Nanobody substitutions against a hemerythrin-like protein

The target was a hemerythrin-like domain-containing protein from Bacterioplanes sanyensis, possibly just one domain of it. The site was a mostly helical surface where acidic side chains lay beside aromatic and aliphatic ones. The binder was a nanobody, and numbering runs sequentially along each chain rather than following an antibody scheme. All structures and binding effects described here were computed, not measured.

Target sequence: MEYNECPVLDSEAVNREHDELVRLVNQAEYEAFMGRPARRQLLQLQHYMQQHFQQENSALTALSLPLAEQHQSDHQRLLALVERAYNSGDLDEMLEILTDQLPDAIVQHIDRFDRQAVNWLKRHQHSAA

Starting nanobody: QVQLQESGGGLVQAGDSLRLSCAASGRTLSIYRVGWFRQAPGKEREFVAASAGRGKYADSVKGRFTISRNNAKNTVYLQMNSLKPEDTAVYYCVATTGFIRRGKYVASSFDYWGQGTQVTVSS

Backbone model:
């Protein structure tokens, strides 16, 4: 996925997290495209997502951000795509997830949830950085 | 920059098999997404195959053509079985380092092109 597919938000820290997410997706996609199982790369992606979503979910709840439950549920949707790619054993299904389903889900997640959260924190004088 | 050179084209009969080779130089193919296009006289360039996962193929060649790569030899292959007169074309080896989202295997997706090799299939 191209880095410019992610909307630029009013938070450098959040934008940097999205850039790292894209890098890890592309690392896994490259291995799968070359005909390799990408197991280590998908585990690195999953681990990064689990850690950062857990931190974000804690903040969503502690600060009572709007749509916190739906935001957390969407994190599970993104994780489920990565888990399905890891468990697939089929390079063609893995490539479909990494080049289509997951990039689309990431962009939708940022537009629906991360943008709103960043804007809400800014209006209420919280740093999203 | 990578340079691509095709070989293995020629004149064959319908039903024959042919193997095209594409030797790369200047850079290793291990960082490239690679494929094959073809162009029949008076027609647009047409996608044939890409080395993506188990291979992606145009519908007109599925089950007859197989793409493979050997990174140690810096070479891409196209095995063409059960050739038909409609397979007559110039075949181009293609490469890119660019991302191919949603499997959009169109000519503009590939930055590097070989000079082509002629395949002629007589009835």
């Amino acid at each position: 996925m191209e880095y410019n597919e992610c909307p630029v938000l009013d938070s450098e820290a959040v934008n940097r997290e999205h850039d790292e997410l894209v890098r890890l997706v592309n690392q896994a996609e490259y291995e799968a495209f070359m005909g390799r199982p990408a197991r280590r790369q998908l585990l690195q992606l999953q681990h990064y997502m689990q850690q950062h979503f857990q931190q974000e979910n804690s903040a969503l709840t502690a600060l009572s951000l709007p749509l916190a439950e739906q935001h957390q549920s969407d994190h599970q949707r993104l994780l489920a795509l990565v888990e399905r790619a890891y468990n697939s054993g089929d390079l063609d299904e893995m490539l479909e997830i990494l080049t289509d389903q997951l990039p689309d889900a990431i962009v939708q997640h940022i537009d629906r949830f991360d943008r709103q959260a960043v804007n809400w924190l800014k209006r209420h004088q919280h740093s999203a950085a | 920059q990578v340079q691509l050179q095709e070989s293995g084209g020629g004149l064959v009969q319908a039903g024959d098999s042919l193997r095209l080779s594409c030797a790369a130089s200047g850079r290793t193919l291990s960082i490239y997404r690679v494929g094959w296009f073809r162009q029949a006289p008076g027609k647009e360039r047409e996608f044939v195959a890409a080395s993506a996962g188990r291979g992606k193929y145009a519908d007109s060649v599925k089950g007859r053509f197989t793409i493979s790569r050997n990174n140690a030899k810096n070479t891409v292959y196209l095995q063409m079985n059960s050739l038909k007169p409609e397979d007559t074309a110039v075949y181009y080896c293609v490469a890119t380092t660019g991302f191919i989202r949603r499997g959009k295997y169109v000519a503009s997706s590939f930055d590097y092109w070989g000079q082509g090799t002629q395949v002629t299939v007589s009835s």

In the starting model, CDR1 residue S30 made a backbone hydrogen bond to target Y30, and binder R33 formed a salt bridge with target E29 while lying against target F33. In CDR2, A52 also touched target F33, and G53 was hydrogen bonded to it, backbone to backbone. Framework R69 rested on target M34. From CDR3, F99 contacted target M1, E29 and T99, while binder R101 and R102 paired with the target carboxylates of E5, D100 and D104.

1. R54F, in CDR2, was predicted to impair binding severely. The arginine had only grazed target D90 and D92, yet with phenylalanine the nanobody could not be placed reliably on the target. A large nonpolar ring may be a poor neighbor for two carboxylates, although such faint contacts hardly account for the size of the loss. The starting design was kept.

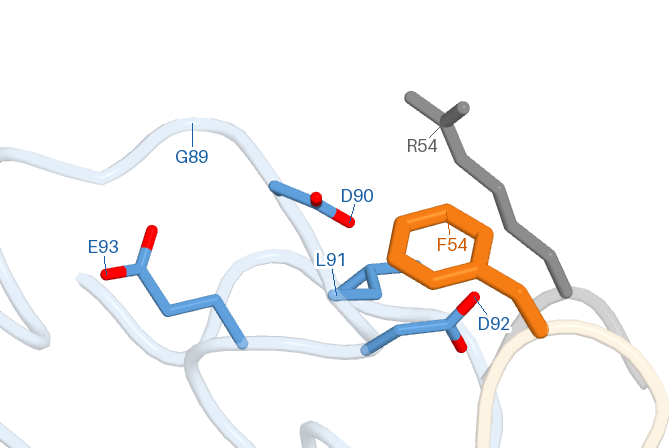
R54F near target D90, L91 and D92, with the variant laid onto the earlier design's pose; in the close-ups the old side chain is gray, the new one orange and target residues blue. These views use one predicted model apiece and draw its polar contacts as dashes; the text goes by what most predictions agree on, which may be fewer bonds.

2. With I31D, in CDR1, predicted binding was stronger. The isoleucine had brushed target Y30, and the aspartate made no lasting contact. Elsewhere, binder R102 gained a backbone hydrogen bond to target D100, and binder F99 lost its packing with target T99. A polar residue may suit a position so little buried by the target, but the contacts gave no direct explanation. This variant became the best design so far.

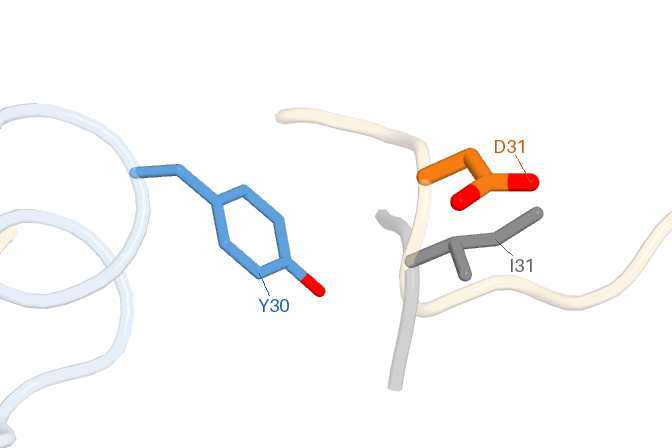
I31D beside target Y30.

3. G98Y, in CDR3, scored far below the best design so far. The glycine had been in marginal contact with target E2, and the tyrosine variant had no dependable binding pose. Glycine takes little room and permits unusual backbone angles, so a bulky ring could have crowded the interface or reshaped the loop leading into binder F99. The glycine stayed.

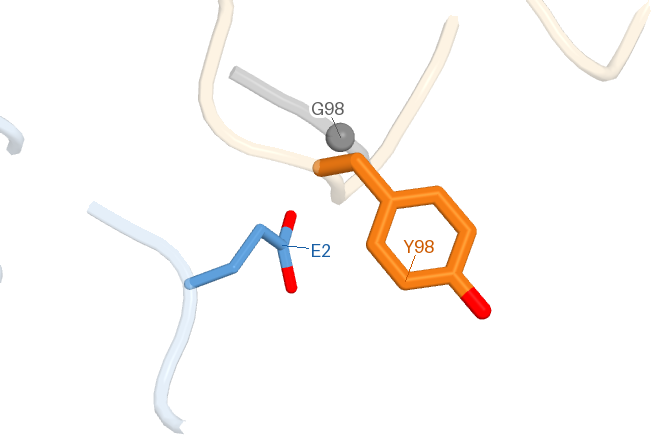
G98Y beside target E2.

4. Y32F/R54N/G103L, one substitution in each CDR, left predicted binding about the same. Binder position 32 only skimmed target M34 with either ring. In the best design so far, binder R54 lay against target D92 and made a backbone hydrogen bond to it; the asparagine leaned on target L91 instead. Binder G103 had no regular partner, whereas the leucine reached target L95 and T99.

Binder F99 recovered target T99 but lost E2 and N26, binder R101 added packing with target E5 and P103, and binder R102 lost its backbone bond to target D100. Gains and losses may have cancelled, and the set was not carried forward.

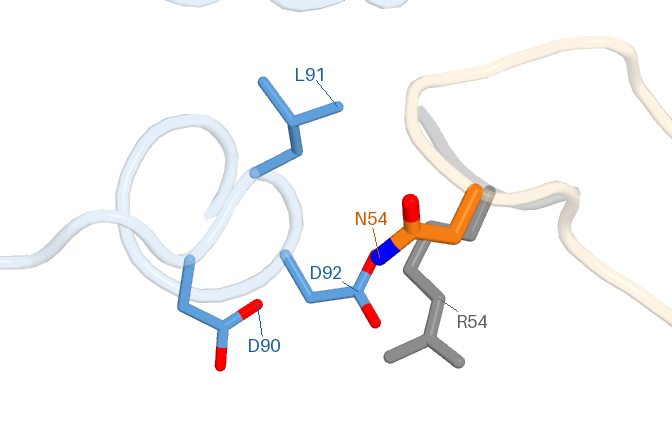
R54N near target D90, L91 and D92.

5. R54N/G103L/S109R was predicted to improve binding. Binder N54 again exchanged target D92 for L91, and binder L103 again lay on target L95 and T99, a natural pairing of aliphatic surfaces. Position 109, in CDR3, made no consistent contact as serine or arginine. The surrounding shifts resembled those of variant 4, except that binder F99 did not lose target N26.

The difference from variant 4 could have come from keeping binder Y32, from adding a positive charge to the binder opposite an acidic target, or from both. No single substitution could be credited, and all three entered the best design so far.

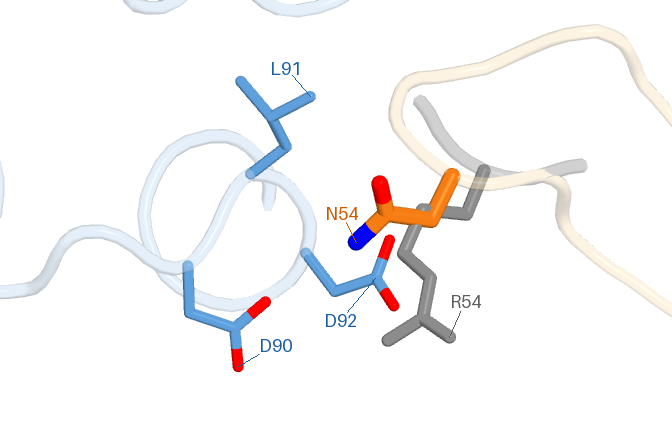
R54N, from variant 5, with target D90, L91 and D92.

6. L103F, in CDR3, was predicted to be very damaging. The leucine had rested on target L95 and T99. The phenylalanine kept L95 but met target E96 in place of T99, and binder N54 lost target L91. The larger, flatter side chain probably fitted this patch less well and brought a nonpolar ring up against an acidic residue. Leucine was retained.

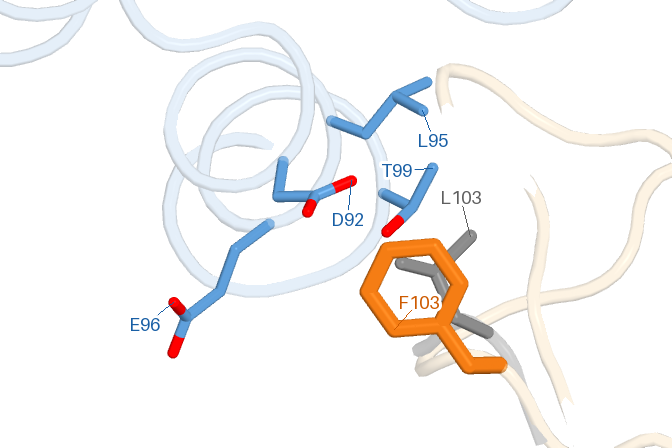
L103F among target D92, L95, E96 and T99.

7. Predicted binding was weaker with S30L/S51W/A52V, spanning CDR1 and CDR2. Binder S30 had made a backbone hydrogen bond to target Y30, but the leucine only brushed target Y30 and M34. At binder position 51, serine had grazed target F33, and the much larger tryptophan merely grazed F33 and M34. Binder V52 kept the alanine's contact with target F33 and added L95.

Binder F99 gained target E2, but three contacts disappeared: binder N54 with target L91, binder F99 with target T99, and the packing of binder R101 on target E5. The added bulk may have nudged the nanobody out of position, though the effect could not be assigned to one substitution. None was kept.

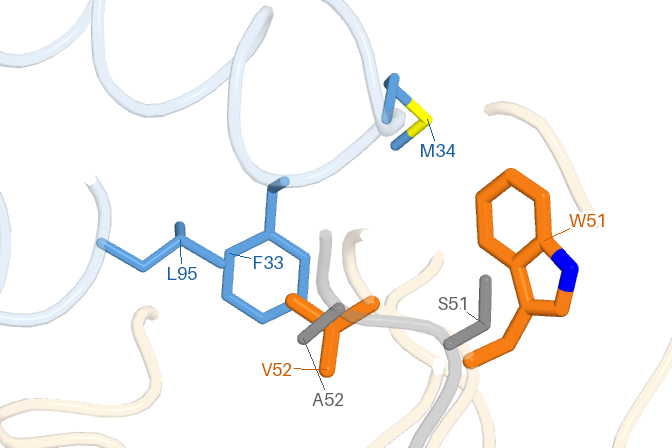
A52V and S51W near target F33, M34 and L95.

8. R101Y, in CDR3, was predicted to be highly harmful. The arginine had formed salt bridges with target E5 and D104, lain against E5 and P103, and hydrogen bonded to the backbone of target T99. The tyrosine contacted target E2 and E5 and hydrogen bonded to E5, but a neutral hydroxyl cannot replace an ion pair.

Binder R102 also lost its backbone bond with target T99 and its packing on D100. New contacts in the other loops, including backbone hydrogen bonds from binder D31 to target Y30 and from binder N54 to target D92, evidently did not compensate. The variant was dropped.

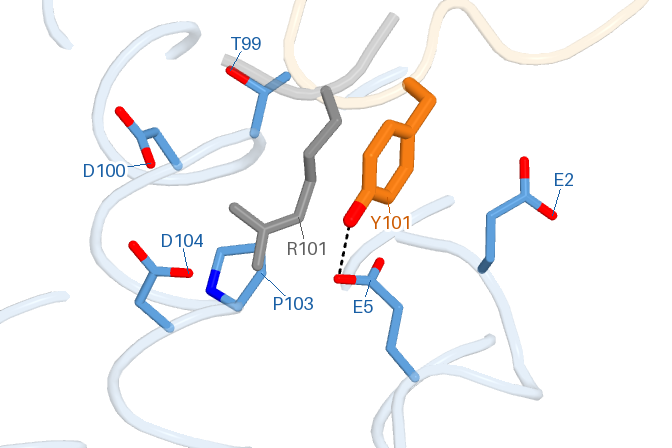
R101Y with target E2, E5, T99, D100, P103 and D104.

9. R33S, in CDR1, made predicted binding much weaker. The arginine had done two jobs, pairing its charge with target E29 and laying its long side chain against target F33. Serine is too short and lacks the charge for either, which probably explains why no trustworthy pose emerged. The arginine remained.

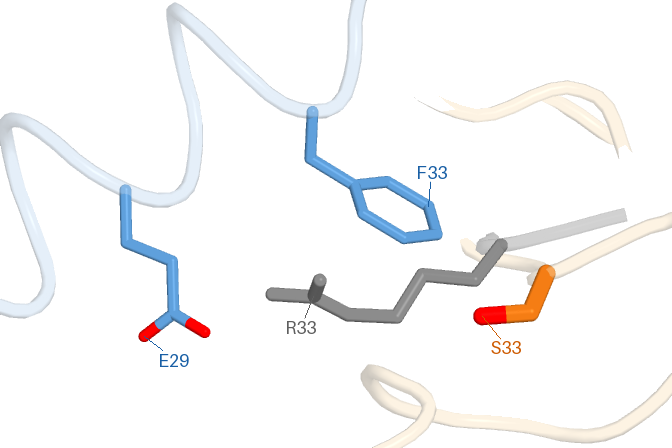
R33S beside target E29 and F33.

10. R101N, in CDR3, scored below the best design so far. In place of the arginine's salt bridges to target E5 and D104, the asparagine made only glancing contact with target M1, E2 and E5. Binder F99 lost target E29 and T99, binder N54 moved from target L91 to D92, and binder I100 gained target F33. Binder R102 picked up a salt bridge with target E5, which may be why the loss was milder than with tyrosine. The substitution was not adopted.

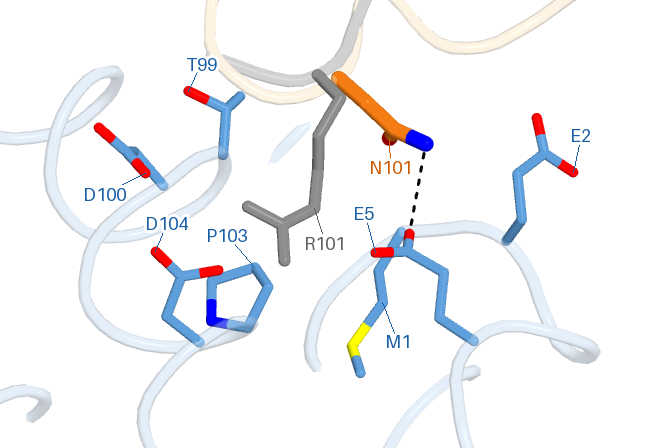
R101N with target M1, E2, E5, T99, D100, P103 and D104.

11. R101V was predicted to impair binding greatly. The arginine's ties to target E5, T99, P103 and D104 gave way to a model with no settled pose. Valine is short and nonpolar, so it presumably offered nothing to the two carboxylates or to the target backbone. The best design so far was unchanged.

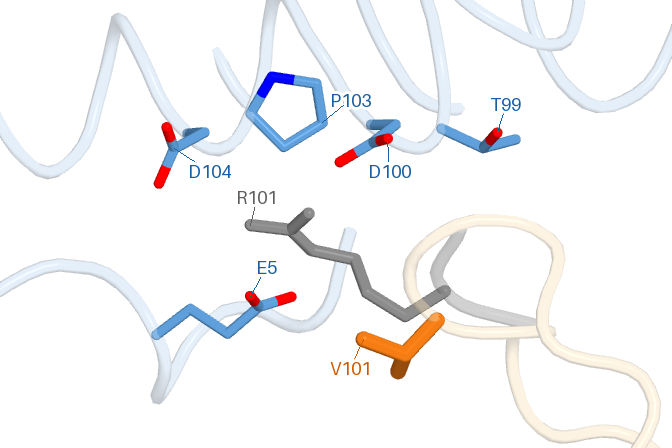
R101V near target E5, T99, D100, P103 and D104.

12. G53K/N54K/R101L, in CDR2 and CDR3, scored far below the best design so far. Binder G53 had shared a backbone hydrogen bond with target F33, binder N54 had touched target L91, and binder R101 had bridged target E5 and D104. The variant could not be positioned with confidence. Given the other results at position 101, losing the arginine may have been enough, so the two lysines could not be judged separately. All three were discarded.

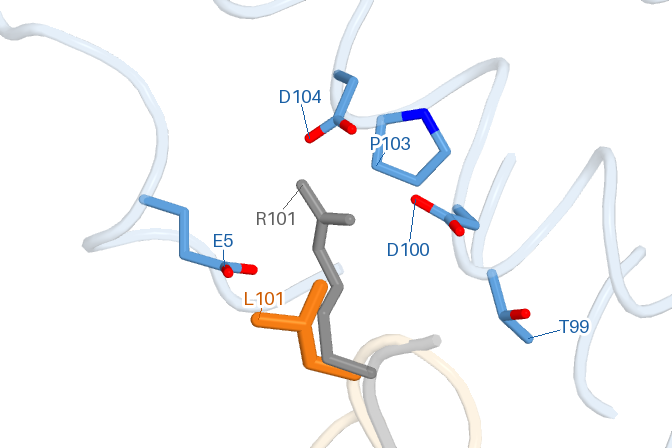
R101L near target E5, T99, D100, P103 and D104.

13. For R33I/I100N/R102K, in CDR1 and CDR3, predicted binding was far weaker. Binder R33 had engaged target E29 and F33, while binder I100 had scarcely reached target T99. Binder R102 had made salt bridges with target D100 and D104 and a backbone bond with T99. No reliable pose remained. Removing R33 had already been very costly in variant 9, so this result did not establish whether lysine could serve at position 102 or asparagine at 100. The set was not kept.

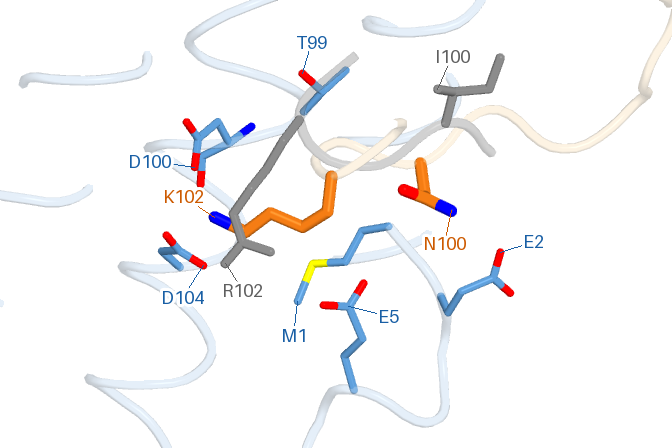
R102K and I100N near target E5, T99, D100 and D104, with the variant laid onto the earlier design's pose.

14. Y105F, in CDR3, was predicted to be highly advantageous. The tyrosine had made only slight contact with target F33. The phenylalanine packed against that ring, and binder L103 now reached it as well. Removing the hydroxyl probably let the side chain settle into a nonpolar cluster without burying a polar group. This variant became the best design so far.

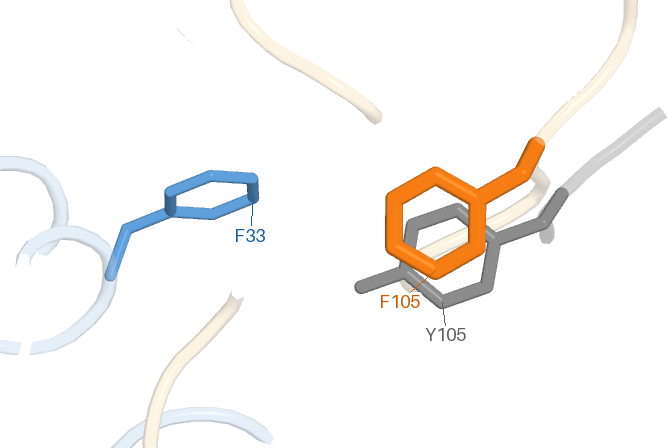
Y105F beside target F33.

15. R101N, now in the design carrying F105, was predicted to be harmful. Here the arginine had hydrogen bonded to the backbone of both target T99 and D100, besides its salt bridges to E5 and D104 and its packing on P103. The asparagine only brushed target E5. Binder R102 again acquired a salt bridge with target E5 but lost its backbone bond with T99, and binder N54 gained a backbone bond to target D92. Better packing around target F33 apparently did not make the arginine dispensable, and it was retained.

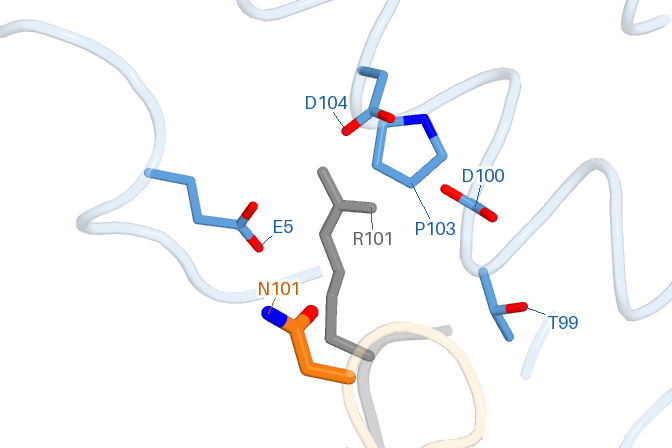
R101N with target E5, T99, D100, P103 and D104.

The best design overall was variant 14, carrying I31D/R54N/G103L/Y105F/S109R. Its predicted binding was much stronger than that of the starting nanobody, and its interface was modelled with confidence. In that model, binder D31 joined S30 in making a backbone hydrogen bond to target Y30, while target D92 accepted a hydrogen bond from binder N54 and a salt bridge from binder K56.

Final nanobody: QVQLQESGGGLVQAGDSLRLSCAASGRTLSDYRVGWFRQAPGKEREFVAASAGNGKYADSVKGRFTISRNNAKNTVYLQMNSLKPEDTAVYYCVATTGFIRRLKFVASRFDYWGQGTQVTVSS

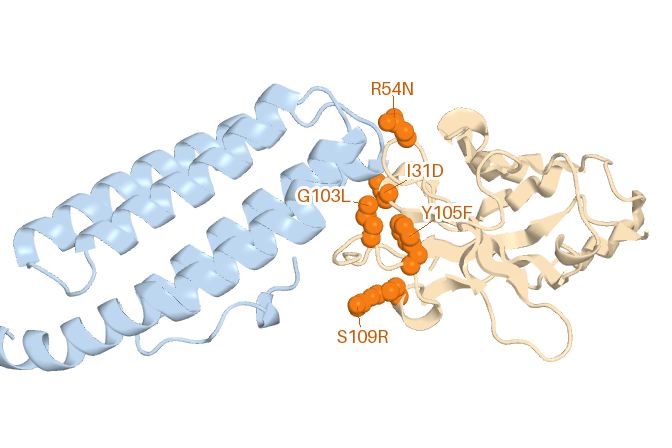
The whole final complex, with the target pale blue, the binder pale orange and side chains that differ from the start shown as orange spheres.

The predictions favored a binder that paired arginines with the target's carboxylates and enclosed target F33 in close-fitting nonpolar groups. Binder R101, facing target E5 and D104, had the best support, since every replacement scored lower. Binder R33 was likewise favored opposite target E29 and F33. Binder R102 paired with target D100 and D104 but was never changed alone, and binder F99, on target M1, E29 and T99, was never changed at all.

Around target F33, the predictions preferred phenylalanine to tyrosine at binder position 105 and leucine to phenylalanine at 103, alongside A52, G53 and I100. At the binder's edge they favored aspartate over isoleucine at 31, and polar residues at 54 near target D92. They argued against removing the arginine at 33 or 101, placing the tested aromatic rings at 54, 98 or 103, and enlarging positions 30, 51 and 52 together.